A lone tyrosine, set on a helix just beyond two phenylalanines, marked the largely aromatic site studied here. The target was an HTH arsR-type domain-containing protein from Methanomicrobia, possibly represented by just one domain, and the binder was an antibody Fv. All structures and changes in binding described here came from computation, and none was seen in an experiment.

Target sequence: MPDAEKRTNAILRILEDQHPHSVSEIASRVNISEEKVELFLRFLAKYGFVTYDEDKKTATIRADSFSLKETSL

Starting design: VH: QVQLVQSGAEVKKPGSSVKVSCKASGYTDDDDIIHWVRQAPGQGLEWMGWIFPEFAFRQYNEKFKGRVTITADKSTSTAYMELSSLRSEDTAVYYCARGRGYLEYWGQGTTVTVSS VL: DIQMTQSPSSLSASVGDRVTITCKASQNINNKLAWYQQKPGKAPKSLISSASNLQSGVPSRFSGSGSGTDFTLTISSLQPEDFATYFCQQHLSPPPTFGQGTKVEIK

The predicted pose of the binder on its target:
Amino acid sequence: MPDAEKRTNAILRILEDQHPHSVSEIASRVNISEEKVELFLRFLAKYGFVTYDEDKKTATIRADSFSLKETSL
Amino acid sequence: QVQLVQSGAEVKKPGSSVKVSCKASGYTDDDDIIHWVRQAPGQGLEWMGWIFPEFAFRQYNEKFKGRVTITADKSTSTAYMELSSLRSEDTAVYYCARGRGYLEYWGQGTTVTVSS
Amino acid sequence: DIQMTQSPSSLSASVGDRVTITCKASQNINNKLAWYQQKPGKAPKSLISSASNLQSGVPSRFSGSGSGTDFTLTISSLQPEDFATYFCQQHLSPPPTFGQGTKVEIK
Repeated sequence: MPDAEKRTNAILRILEDQHPHSVSEIASRVNISEEKVELFLRFLAKYGFVTYDEDKKTATIRADSFSLKETSL
Repeated sequence: QVQLVQSGAEVKKPGSSVKVSCKASGYTDDDDIIHWVRQAPGQGLEWMGWIFPEFAFRQYNEKFKGRVTITADKSTSTAYMELSSLRSEDTAVYYCARGRGYLEYWGQGTTVTVSS
Repeated sequence: DIQMTQSPSSLSASVGDRVTITCKASQNINNKLAWYQQKPGKAPKSLISSASNLQSGVPSRFSGSGSGTDFTLTISSLQPEDFATYFCQQHLSPPPTFGQGTKVEIK
């Protein structure tokens, strides 16, 4: 539980710069599988927190996603 | 096929807390999202919050002003919703539901009655 | 928050009638609209997702249509087991929000 929350916060911090970040980059930086990173990014994309590019396997935080910074982690 | 089984009915006094459990039977996987929804007598459905257990990612309806806490224990396939500082307006049936966007599977509901 | 408004709030119908319930979203939700059926004392049951996608085990007399802001649930020939309250729900963006419900009663 603390480790999962720590990893989630690390992923969100990577996305905060509003540049595209790849599944492979995030997985390496956070030290979890690409499968789990993609699962989380697809969830975030489904609910409009990020834009996910299927071809490039990259995610970018949406500019209007300020509510993501206010979620209880 | 998934079944969600919730803890039993509760009668509570104003100012106290309630913690409702929701145990999944059957297969669950890493992309499961657990929602909590309540329904006051004669009223509609009100979303309380969710948890994405794999990432401990939570989001709550602001209406509850920090009174709600949603947790999950993956080892027992059980989610929990705790509502504190109970008021008479919190008298409702509390449902857990599971889905990836819409609420595909629902628990049977837990009646919480808040009265003096 | 995206507000969901159902019409009518209630209706009376006979077995065999065609029943139509509408749901309007306060902003574009694409096709991300679900319908639920709730009988007294029971949890809601998922009927339709993504505006028109019928859930497994739901009778084919139920159908959904619409996109954007205007959505419809249709029961082509009402059966005795269909007397219930129906809710729409947008699942495009958090928080998920519900219509106020439409009660379908026996005439």

Residues were numbered sequentially along each chain, without an antibody numbering scheme. In the starting complex, the site's tyrosine, target Y47, lay against heavy-chain I33 and W50 and light-chain P94. Heavy-chain F52, F55 and F57, all in CDR-H2, covered a hydrophobic patch around target L39, F40 and F43. At its edges, heavy-chain E54 formed a salt bridge with target K36, and the CDR-H3 backbone hydrogen-bonded to target K46 and Y47. Each variant was made from the current lead, initially the starting design, and compared with it.

Heavy-chain F55R gave a much poorer predicted binder. The phenylalanine had rested against target K36, L39 and F40, with a backbone hydrogen bond to target T8. With arginine, the model could not place the antibody reliably. A positive charge was probably a poor substitute for a ring on this nonpolar surface, especially beside a lysine. The starting design was kept.

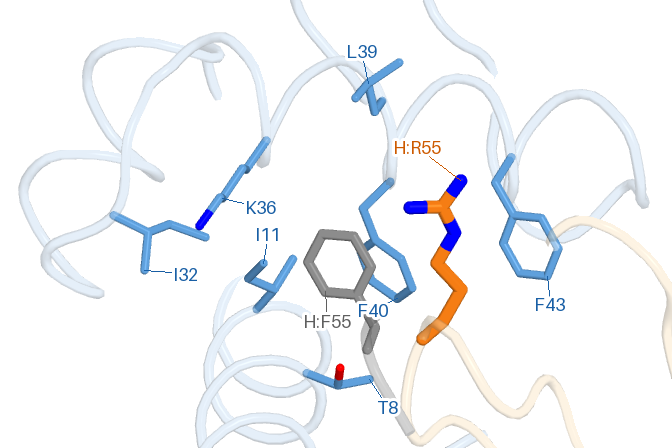
Heavy-chain F55R near target T8, K36, L39 and F40, with the old side chain in gray, the new one in orange and target residues in blue. Here and below, any dashes link polar atoms that lie close in one sampled model; a bond that most other predictions lack is treated as absent in the text.

Heavy-chain A56Y was favored by the calculation. Both alanine and tyrosine at this CDR-H2 position lay against target E5 in the N-terminal helix, and a backbone-to-backbone hydrogen bond appeared between heavy-chain R58 and target S72. The larger side chain may have covered the helix more fully. This variant became the current lead.

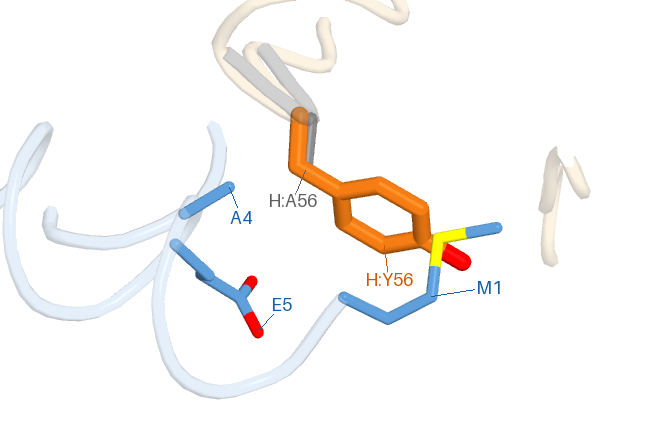
Heavy-chain A56Y beside target M1, A4 and E5.

Heavy-chain F52W together with light-chain S93R produced a better predicted binder. The tryptophan met target L39, F40 and F43, as the phenylalanine had in the current lead, while light-chain position 93 in CDR-L3 only grazed target Y47 before and after. Heavy-chain G101 picked up a backbone hydrogen bond to target Y47, and the bond from heavy-chain R58 to target S72 disappeared. A broader ring could plausibly fill the hydrophobic patch better, but the two effects were not separated. Both substitutions were carried forward.

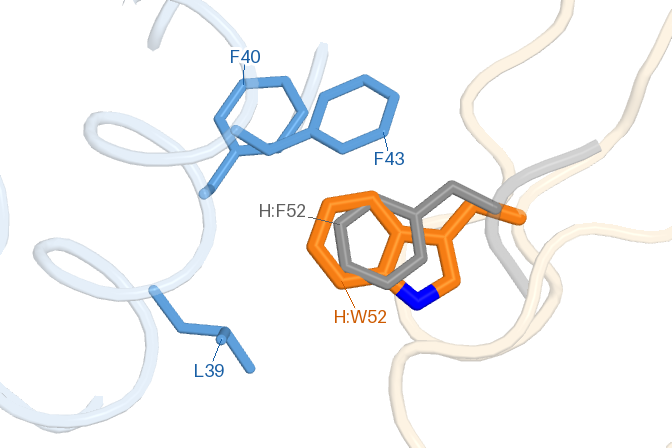
Heavy-chain F52W with target L39, F40 and F43.

With heavy-chain Y56V, the antibody was far less likely to bind, by the model. In the current lead the tyrosine reached both target A4 and E5, whereas valine reached only E5. Heavy-chain R100 also lost its backbone hydrogen bond to target K46, and heavy-chain E62 came close to the similarly charged target E70, although heavy-chain F57 gained contact with target F49. A short, branched side chain may have covered the helix poorly and unsettled the surrounding loop. The tyrosine stayed.

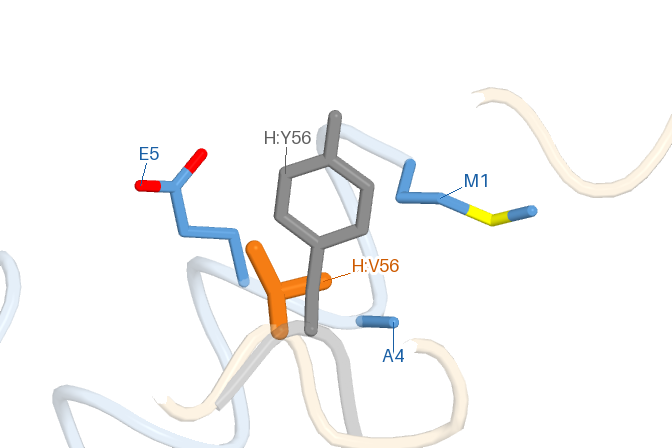
Heavy-chain Y56V beside target M1, A4 and E5.

The calculation disfavored the pairing of heavy-chain R58L and R100P. The arginine at position 58, in CDR-H2, had formed a salt bridge with target E5, and leucine merely brushed target E5 and T71. Proline at position 100, in CDR-H3, preserved the backbone hydrogen bonds to target K46 and Y47, while light-chain P94 and P95 lost contact with target F66. The missing salt bridge was a plausible cause, but a cost from stiffening the loop with proline could not be excluded. Neither substitution was kept.

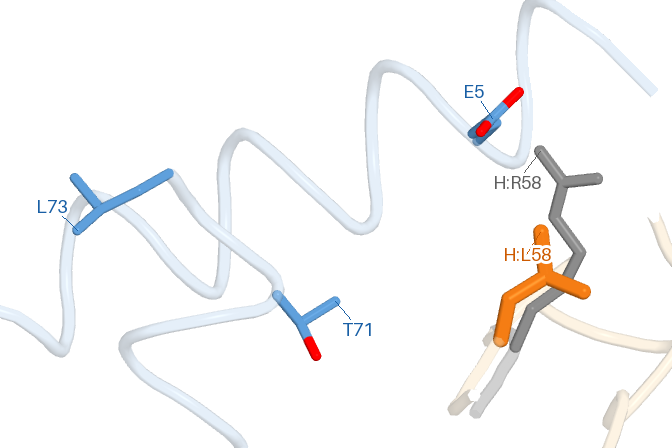
Heavy-chain R58L with target E5, T71 and L73.

Heavy-chain Y56F was a poorer predicted binder than the current lead. Removing the hydroxyl left the ring against target E5 but exchanged its contact with target A4 for one with P2. No hydrogen bond had been identified for that hydroxyl, so its role was uncertain. It may have helped position the ring or suited the partly polar surroundings. Tyrosine was again retained.

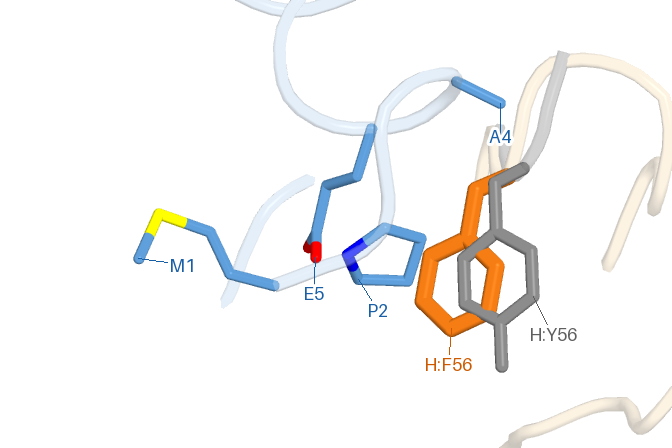
Heavy-chain Y56F near target M1, P2, A4 and E5.

Heavy-chain F55S was strongly disfavored by the calculation. Serine kept the backbone hydrogen bond to target T8 and the contact with F40, but no longer reached K36 or L39. Heavy-chain W50 also lost target F43. New contacts from heavy-chain I33, E54 and F57, to target Y47, L39 and L12 respectively, did not make up the difference. Because the backbone bond survived, the result suggested that the value of this position lay in its large nonpolar side chain. The current lead was unchanged.

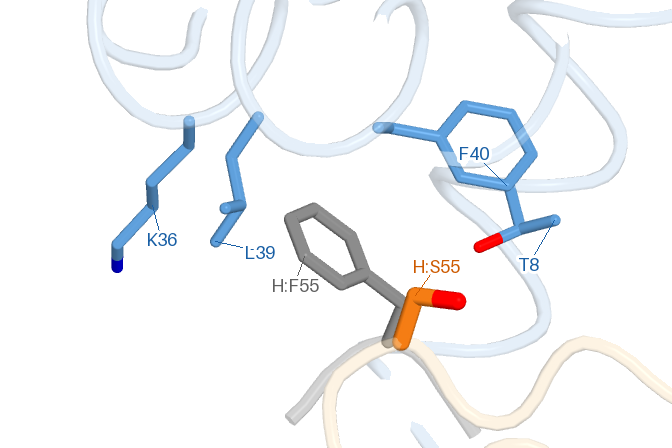
Heavy-chain F55S among target T8, K36, L39 and F40.

Restoring two starting residues through heavy-chain W52F and Y56A made binding less likely, by the model. Phenylalanine still met target L39, F40 and F43, but alanine touched only target E5 and gave up A4. Heavy-chain F57 lost target T8, while heavy-chain I33 gained target Y47. The outcome agreed with the earlier preference for tyrosine at position 56, so it did not establish a separate contribution from the tryptophan. Both larger residues remained.

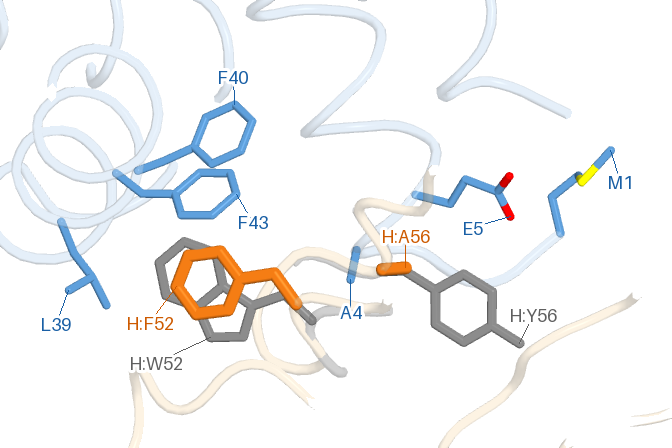
Heavy-chain W52F and Y56A with target A4, E5, L39, F40 and F43.

Heavy-chain F55G combined with light-chain L92Q was a far poorer predicted binder. No reliable binding arrangement emerged, so new contacts could not be assigned. Glycine removed the ring that had covered target K36, L39 and F40, whereas the CDR-L3 leucine had made only glancing contact with target K46 and Y47. The other results at position 55 made glycine the likelier cause, although the glutamine was not tested alone. The variant was discarded.

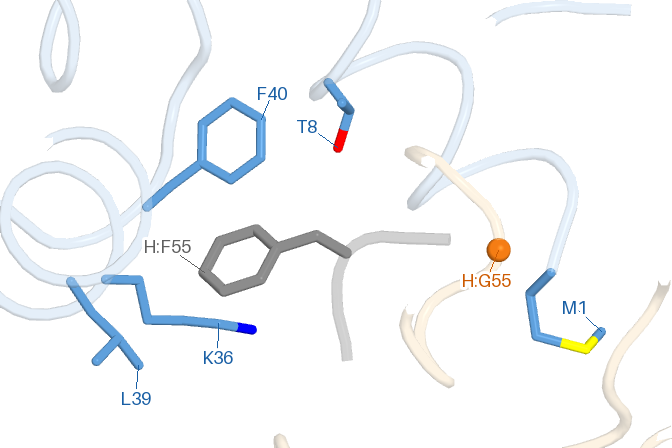
Heavy-chain F55G, laid onto the current lead's pose, with target T8, K36, L39 and F40.

The calculation also weighed heavily against heavy-chain F55E. The antibody adopted a different pose, in which glutamate made only faint contact with target A4 and R7, and the phenylalanine's interactions with target T8, K36, L39 and F40 were gone. A charge complementary to target K36 was thus no replacement for the ring, probably because a carboxylate is costly to bury against leucine and phenylalanine. The current lead stood.

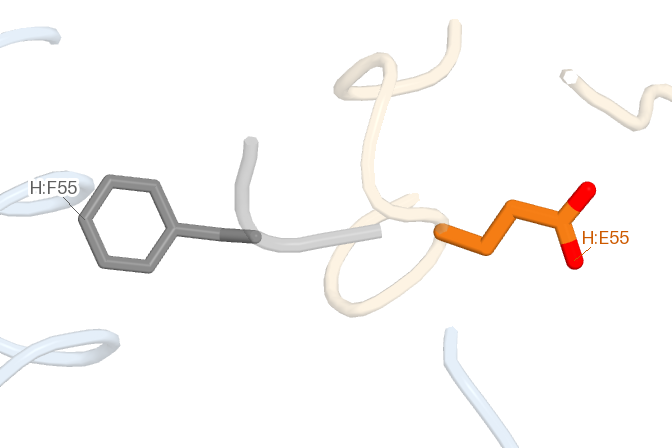
Heavy-chain F55E, with the current lead laid onto the variant's pose and no target residue near enough to be drawn.

Heavy-chain E54Y yielded a poorer predicted binder. Tyrosine lay against target K36 but could not reproduce the glutamate's salt bridge. Heavy-chain F55 lost target L39, heavy-chain R100 lost its backbone bond to target K46, and light-chain P95 lost target F66. Light-chain K32 also approached target K46, bringing positive charges together. This edge of the site appeared to suit charge pairing better than an additional ring, and the glutamate was kept.

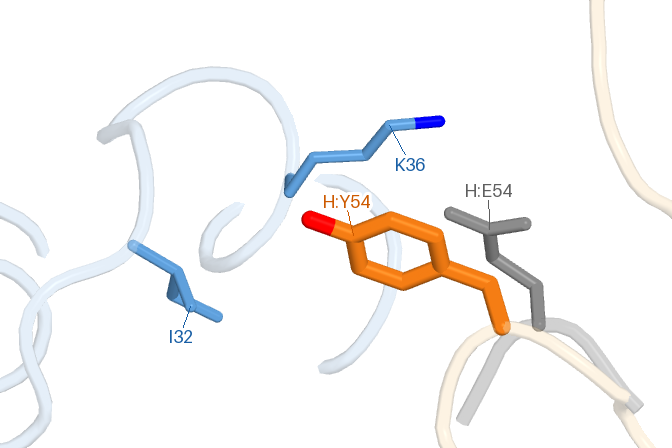
Heavy-chain E54Y next to target I32 and K36.

A variant carrying heavy-chain E54D and G101R was less likely to bind, by the model. Aspartate maintained the salt bridge with target K36. Arginine at CDR-H3 position 101 kept the backbone hydrogen bond to target Y47 but placed its positive side chain against target K46, to which heavy-chain R100 no longer bonded. Heavy-chain E62 also neared target E70, and heavy-chain F57 gained target F49. Repulsion at target K46 offered a reasonable explanation, although the shorter acid might have contributed. Neither substitution was adopted.

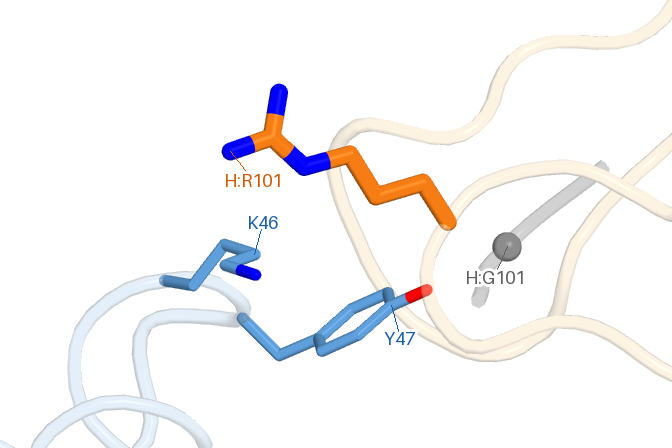
Heavy-chain G101R with target K46 and Y47.

Heavy-chain R100N was a better predicted binder. Arginine had made backbone hydrogen bonds to target K46 and Y47. Asparagine gave up the bond to Y47 but kept the one to K46 and bonded to that residue through its side chain as well. Heavy-chain F57 also gained contact with target L12. A short, neutral amide probably suited the lysine by offering a hydrogen-bonding partner without a competing positive charge. This variant became the current lead.

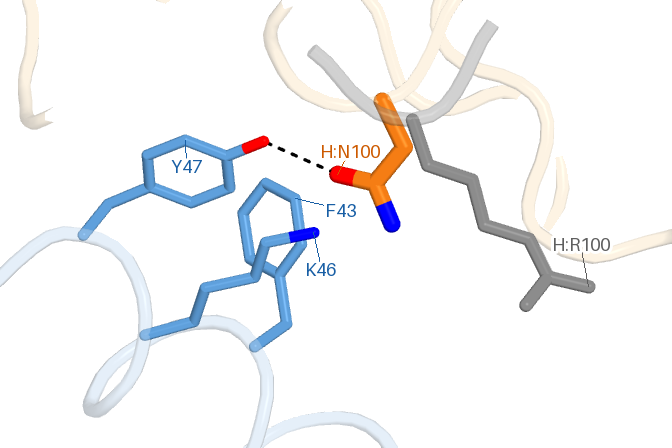
Heavy-chain R100N beside target F43, K46 and Y47.

Light-chain K32R left predicted binding essentially unchanged. Neither side chain at this CDR-L1 position made a persistent contact with the target, although heavy-chain F57 lost its contact with target L12. A neutral result was consistent with exchanging similar charges outside the main interface. The lysine was retained.

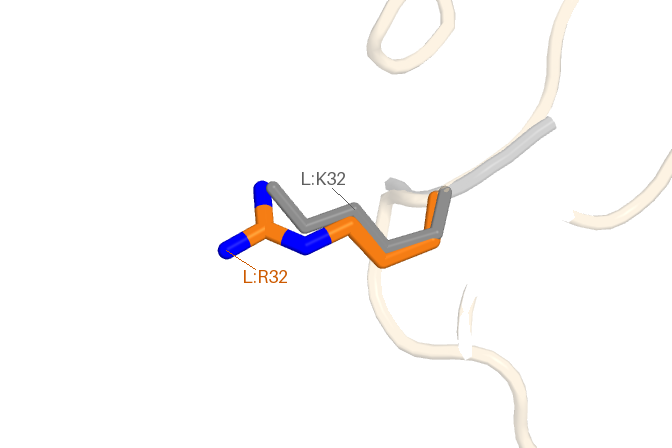
Light-chain K32R, with no target residue near enough to be drawn.

Heavy-chain F55S with light-chain P95Y made the antibody much less likely to bind, by the model. Serine again held target T8 and F40 while losing K36 and L39, and neither residue at light-chain position 95, in CDR-L3, engaged the target consistently. The pose shifted, breaking the salt bridge from heavy-chain E54 to target K36 and separating heavy-chain W50 and Y56 from target Y47 and A4, respectively. Heavy-chain D31 gained a salt bridge with target K46, and heavy-chain I33 met target Y47. F55S alone had already caused a large predicted loss, so the serine was probably sufficient here too. Both substitutions were dropped.

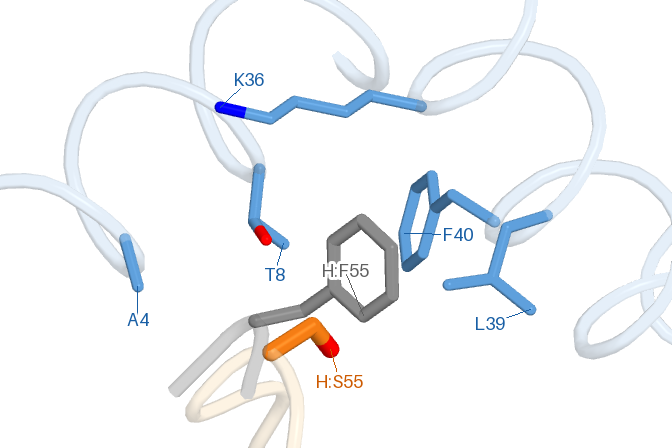
Heavy-chain F55S with target A4, T8, K36, L39 and F40.

The calculation showed no clear preference for or against heavy-chain D31E. The CDR-H1 aspartate had no lasting target contact, while the longer glutamate reached target L39, and heavy-chain W50 lost contact with target F49. An acidic side chain touching a leucine presumably added little. The current lead was kept.

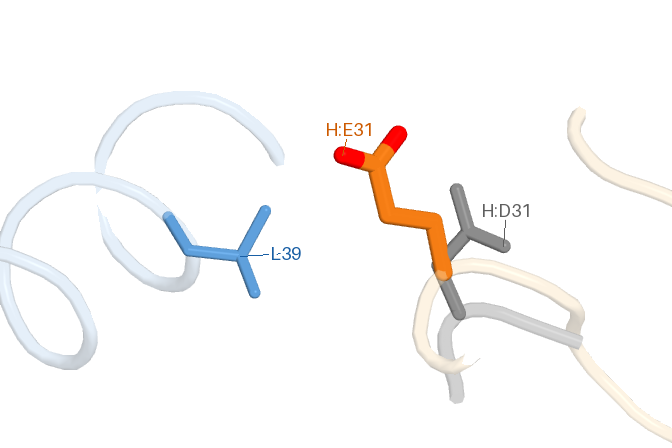
Heavy-chain D31E beside target L39.

The best design overall carried heavy-chain F52W, A56Y and R100N and light-chain S93R. It was a far better predicted binder than the starting design, and its interface was modelled with confidence.

Final design: VH: QVQLVQSGAEVKKPGSSVKVSCKASGYTDDDDIIHWVRQAPGQGLEWMGWIWPEFYFRQYNEKFKGRVTITADKSTSTAYMELSSLRSEDTAVYYCARGNGYLEYWGQGTTVTVSS VL: DIQMTQSPSSLSASVGDRVTITCKASQNINNKLAWYQQKPGKAPKSLISSASNLQSGVPSRFSGSGSGTDFTLTISSLQPEDFATYFCQQHLRPPPTFGQGTKVEIK

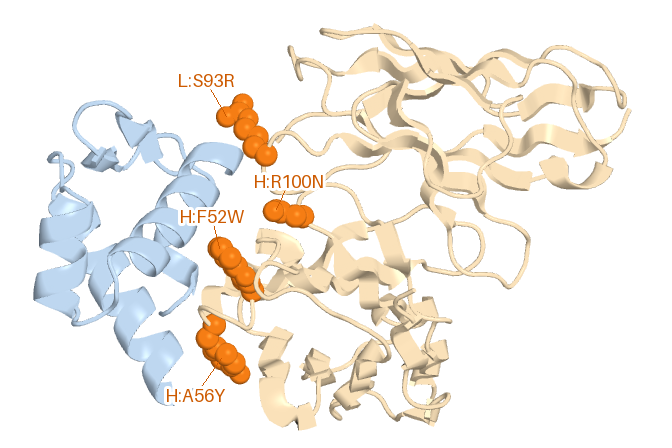
The whole final complex, with the target in pale blue, the binder in pale orange and the side chains that differ from the start as orange spheres.

Taken together, the predictions favored an aromatic CDR-H2 spread across the hydrophobic surface around target L39, F40 and F43. Heavy-chain F55 was the clearest requirement, since every small or charged replacement came with a large predicted loss. Heavy-chain W52 shared that surface, although its benefit was never isolated. Heavy-chain F57 extended the coverage toward target L12, L44 and L68, while heavy-chain W50 and light-chain P94 lay against target Y47 and F49, but these three positions were not varied. Against target A4 and E5, tyrosine at heavy-chain position 56 was preferred to phenylalanine, alanine and especially valine.

Around the rim, the predictions favored an acid at heavy-chain position 54 for target K36 and a neutral amide at position 100 for target K46. With less certainty, they supported keeping heavy-chain R58 opposite target E5 and G101 beside target Y47. They argued chiefly against shrinking or charging the side chain at heavy-chain position 55, giving up the salt bridges or placing positive charge against target K46. Like charges remained between heavy-chain E62 and target E70, and between light-chain R93 and target R62, and whether relieving them would improve predicted binding was left open.